The target was the carrier domain-containing protein from Methylobacterium.

Target sequence (residues cited without a prefix): MTDDSALAALAPLFEEVFGEPVPLTPALTAEDVEGWDSTRMIELIVAVEARFGIKLTTREVDGLSSVGDLAAIIARKAPR

Starting antibody Fv (heavy chain H: and light chain L:, each numbered sequentially): VH: QVQLQESGPGLVKPSQTLSLTCSFSGFSSSSGIKIVGWIRQPSGKGLEWLAYISLDDSKRYNPSLKSRLTISKDTSKNQVSLKITSVTAADTAVYFCARINEIGFDYWGQGTLVTVSS VL: DIQMTQSTSSLSASVGDRVTITCRASQRIDKELAWYQQKPGKAVKLLIYYADVLQSGVPSRFSGSGSGTDYTLTISSLQQEDFATYFCQQLEELPLTFGQGTKLEIK

All structures and binding effects were model predictions, and experiments might show otherwise.

## Design 1

The first design combined H:D56S, at a CDR-H2 position without steady target contact, with L:L91G, which removed a CDR-L3 side chain lying against R59. It ranked higher than the start and became the parent. The serine only grazed D62, and the glycine T57 and R59, while H:E102 gained contact with I73. Less negative charge near D62 or more room around R59 may have helped.

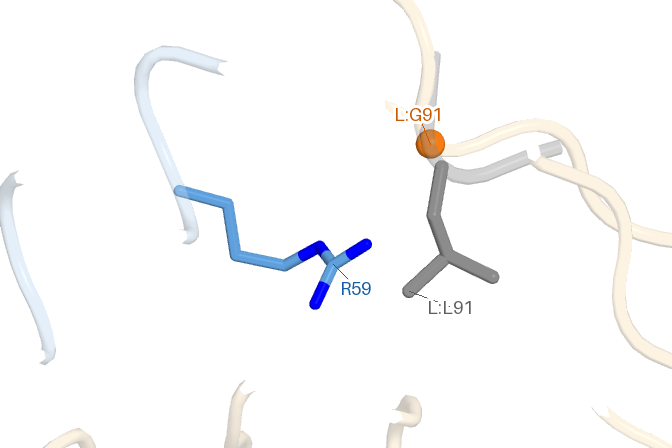
L:L91G beside R59, with the old side chain gray, the new residue orange and target residues blue. Throughout, dashed lines are the polar contacts of just the one model drawn; the text counts only contacts that most of the models share.

## Design 2

H:E102T and L:E32S replaced two glutamates. H:E102, in CDR-H3, made backbone hydrogen bonds with R59 and R76 and touched I73; L:E32, in CDR-L1, formed salt bridges with R59 and K77. Predicted affinity was far lower, and the parent was kept. The threonine packed more widely but lost the R76 bond, and the serine made no steady contact. Withdrawing two acids from this basic patch probably outweighed the added packing.

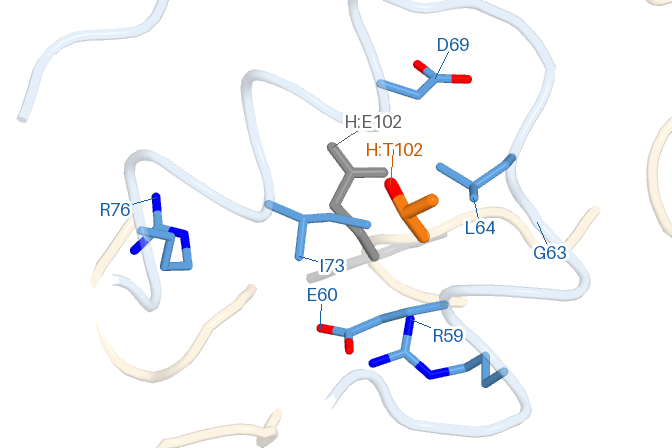
H:E102T among R59, E60, G63, L64, I73 and R76.

## Design 3

H:I35L altered a CDR-H1 residue resting on D62 and G63, and L:G91R replaced the glycine near T57 and R59. The design ranked lower. The leucine kept both contacts, but the arginine lay against R59, which lost its salt bridge with L:E32. Repulsion between the two arginines was the likeliest cause.

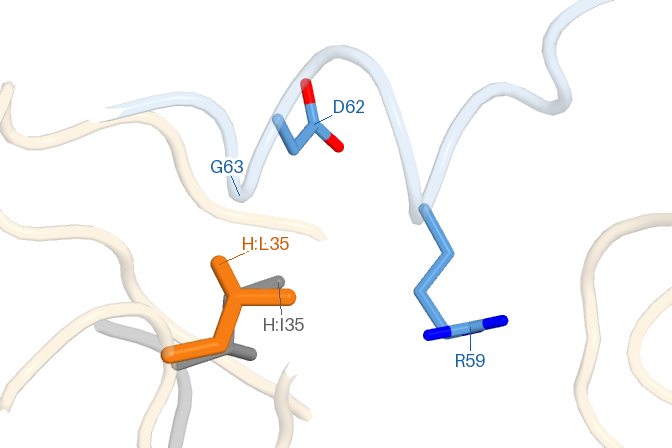
H:I35L with R59, D62 and G63.

## Design 4

H:K34Y replaced the CDR-H1 lysine paired with D69, while L:E32R reversed the charge facing R59 and K77. This variant ranked far lower and could not be placed reliably on the target. Its contacts were therefore unknown, although disrupting charge pairing at two sites offered a plausible explanation.

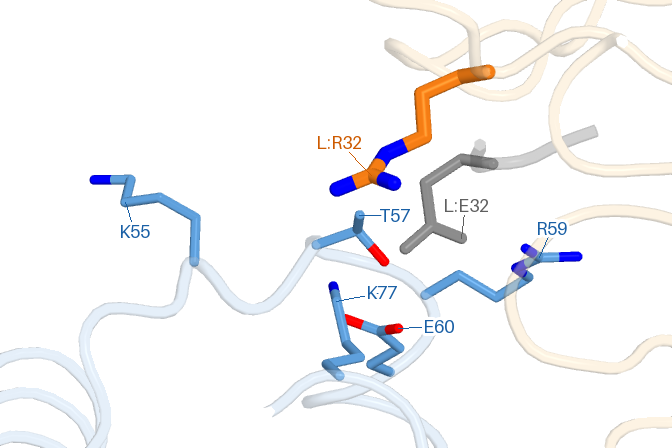
L:E32R with K55, T57, R59, E60 and K77.

## Design 5

H:I35S shortened the side chain covering D62 and G63, and L:Y50D replaced a CDR-L2 ring lying against R76 and K77. Predicted affinity was much lower. The serine scarcely reached its neighbours, and the aspartate formed a salt bridge with R76 but no longer touched K77. The new charge pair apparently could not repay the lost packing.

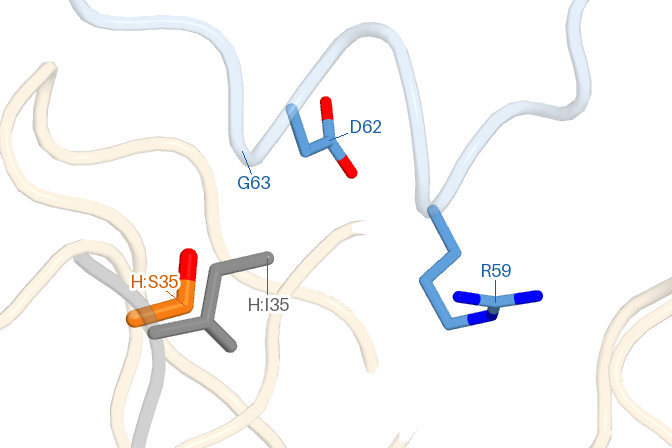
H:I35S beside R59, D62 and G63.

## Design 6

L:E32N neutralized the partner of R59 and K77, and L:E92S changed a CDR-L3 residue that brushed T57. The ranking was essentially unchanged, so the parent stayed. The asparagine hydrogen-bonded to K77 and the serine still brushed T57, while CDR-H3 lost backbone bonds from H:N101 to R59 and H:E102 to R76. The L:E32 salt bridges thus seemed dispensable here, perhaps because a polar contact remained and repulsion from E60 eased.

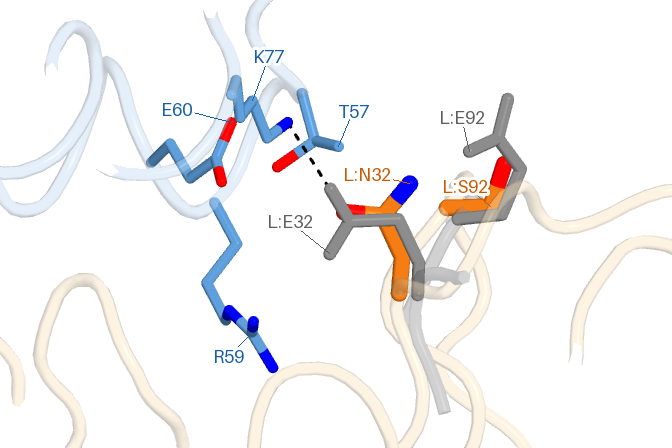
L:E32N and L:E92S with T57, R59, E60 and K77.

## Design 7

In CDR-H2, H:S56F enlarged a residue at the edge of D62, and H:R60S removed an arginine that touched T58 and paired with D62. The result ranked lower. The phenylalanine reached a new patch comprising A30, W36, D37, S38 and M41, but the serine hardly met D62. The added surface probably failed to compensate for the salt bridge.

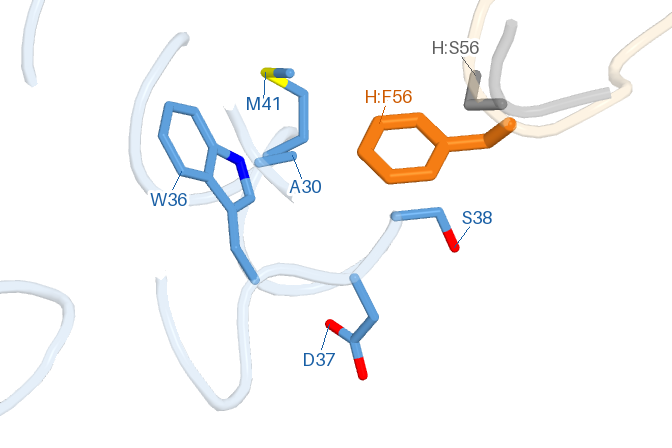
H:S56F with A30, W36, D37, S38 and M41, the old binder superposed on the new pose.

## Design 8

H:L55H in CDR-H2 and L:V53L in CDR-L2 changed residues that had no consistent target contact. Predicted affinity was higher, and this design became the parent. The histidine hydrogen-bonded to the L64 backbone and rested on S65, while the longer leucine reached R76. Either or both may have helped by extending the interface without sacrificing existing contacts.

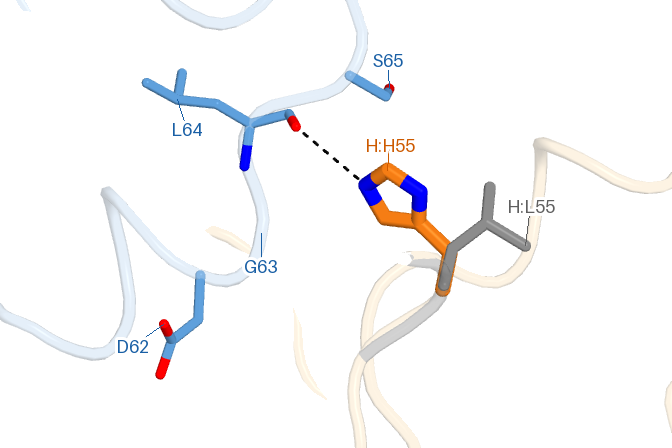
H:L55H alongside D62, G63, L64 and S65.

## Design 9

Within CDR-H1, H:S31M lengthened a residue skimming S65, and H:K34F removed the partner of D69. The pair ranked lower than the new parent. The methionine only grazed E31 and S65, the phenylalanine found no stable contact, and H:H55 lost its bond to L64. The lysine may therefore have both paired with D69 and steadied neighbouring contacts.

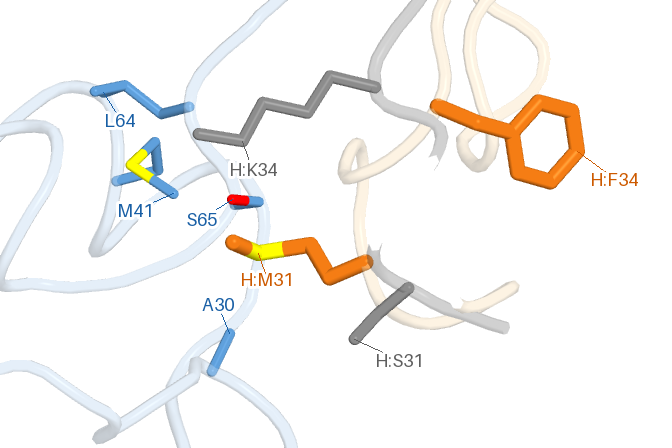
H:S31M and H:K34F with A30, M41, L64 and S65, the old binder superposed on the new pose.

## Design 10

H:N101W enlarged a CDR-H3 residue now in marginal contact with R59, and L:L94Q replaced a CDR-L3 leucine resting on T58. Predicted affinity hardly moved, and neither substitution was retained. The tryptophan made a backbone hydrogen bond with R59 and spread over E60, G63, L64, D69 and I73, whereas the glutamine only skimmed T58 and R59. A gain and a loss may have cancelled, or both may have mattered little.

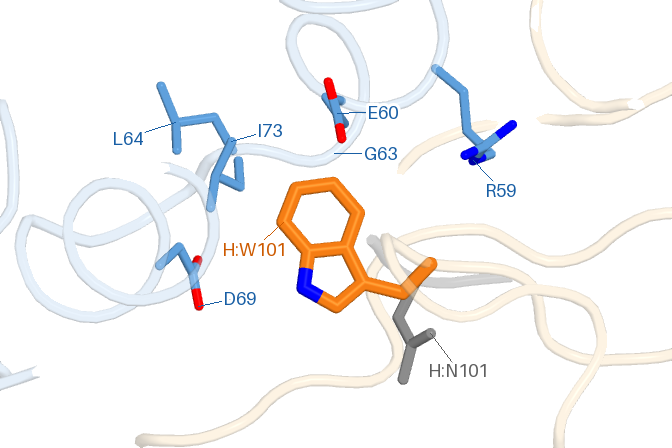
H:N101W among R59, E60, G63, L64, D69 and I73.

## Design 11

H:E102N neutralized a residue that bonded with R59 and R76 but sat near the acidic D69; L:E32D shortened the acid bridging R59 and K77. The design ranked about level with the parent, which was kept. The asparagine preserved both backbone bonds and added a bond to the D69 backbone, while the aspartate paired with R59 alone. Backbone bonding thus appeared more important than charge at H:102.

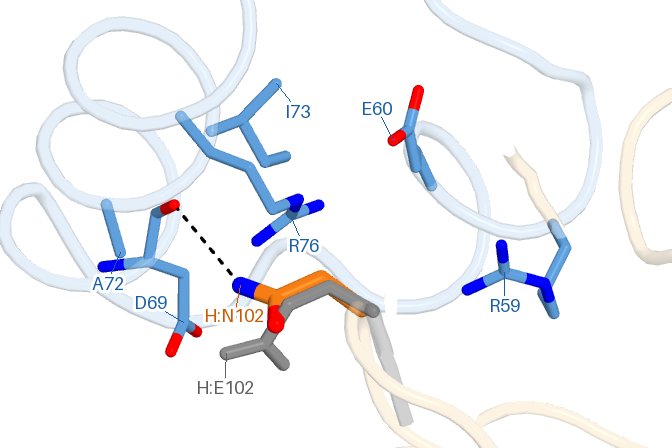
H:E102N with R59, E60, D69, A72, I73 and R76.

## Design 12

H:S58T in CDR-H2 and L:E92L in CDR-L3 altered residues in glancing contact with D62 and T57, respectively. Predicted affinity was similar, and the parent remained. Both new side chains stayed just as peripheral, which probably explained the tolerance.

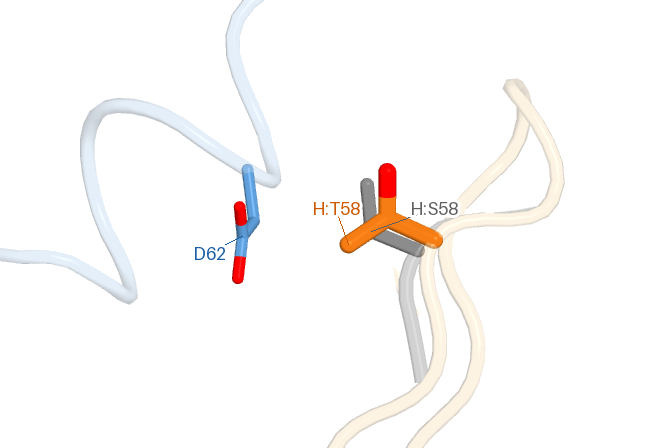
H:S58T beside D62.

## Design 13

H:K34Y again removed the lysine paired with D69, this time alongside L:E92Q at the margin of T57. The design ranked far lower. The glutamine still grazed T57, but the tyrosine made no lasting contact, and H:H55 lost both L64 and S65. Because other substitutions at L:92 had appeared harmless, loss of the lysine was the likelier cause.

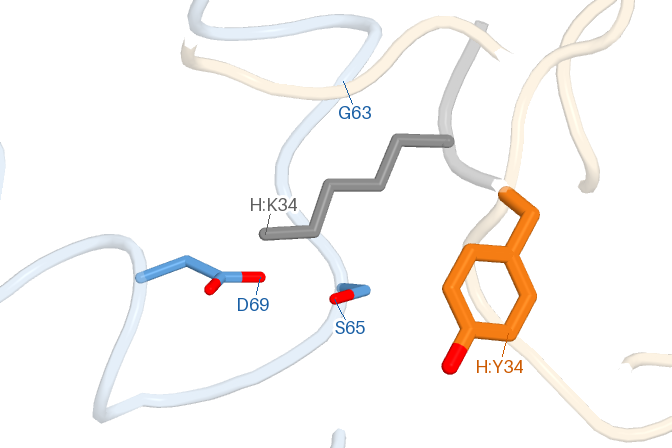
H:K34Y with G63, S65 and D69.

## Design 14

H:Y52L removed a CDR-H2 tyrosine hydrogen-bonded to D62, and L:Y50R replaced the ring against R76 and K77. Predicted affinity was far lower, and no dependable binding geometry emerged. Leucine lacks the bonding hydroxyl, and arginine would have faced two positive residues, so either could have been responsible.

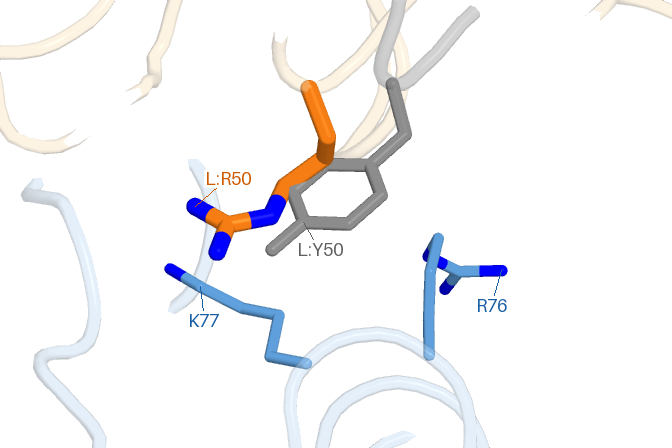
L:Y50R with R76 and K77.

## Design 15

H:V36A trimmed a CDR-H1 residue without steady target contact, and H:N101S shortened the asparagine grazing R59. This design ranked higher, and both substitutions were kept. The alanine remained out of contact, while the serine made a backbone hydrogen bond with R59. Tryptophan had made that bond in design 10 without a net gain, so contacts alone did not explain the result; smaller side chains may have let the loops settle more favorably.

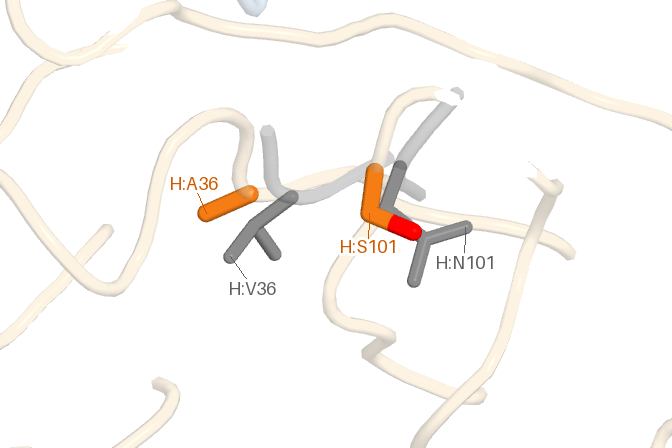
H:N101S and H:V36A, with no target residue near enough to be drawn.

## The final design and the target's preferences

Design 15 was the best overall and ranked far higher than the start. It carried H:V36A, H:L55H, H:D56S, H:N101S, L:V53L and L:L91G.

Final sequence: VH: QVQLQESGPGLVKPSQTLSLTCSFSGFSSSSGIKIAGWIRQPSGKGLEWLAYISHSDSKRYNPSLKSRLTISKDTSKNQVSLKITSVTAADTAVYFCARISEIGFDYWGQGTLVTVSS VL: DIQMTQSTSSLSASVGDRVTITCRASQRIDKELAWYQQKPGKAVKLLIYYADLLQSGVPSRFSGSGSGTDYTLTISSLQQEDFATYFCQQGEELPLTFGQGTKLEIK

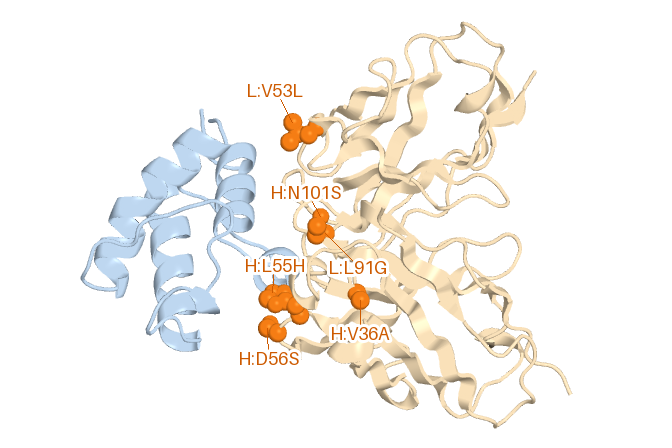
The final complex, with the target pale blue, the binder pale orange and side chains differing from the start as orange spheres.

Because substitutions came in pairs, preferences at single positions remained inferences. Against the target's acids, the predictions favored lysine at H:34 for D69, and arginine at H:60 with tyrosine at H:52 for D62. Nearby, they favored a branched hydrophobic residue at H:35 over D62 and G63, and histidine at H:55 to reach L64 and S65.

Around R59, they favored packing from H:I100, backbone bonds from H:101 and H:102, glycine at L:91, and an acid or amide at L:32. R76 and K77 were best served by the ring of L:Y50, with leucine at L:53 also reaching R76. The predictions disfavored aromatic residues at H:34, positive charge facing R59, R76 or K77, and giving up established packing or the D62 salt bridge for new contacts.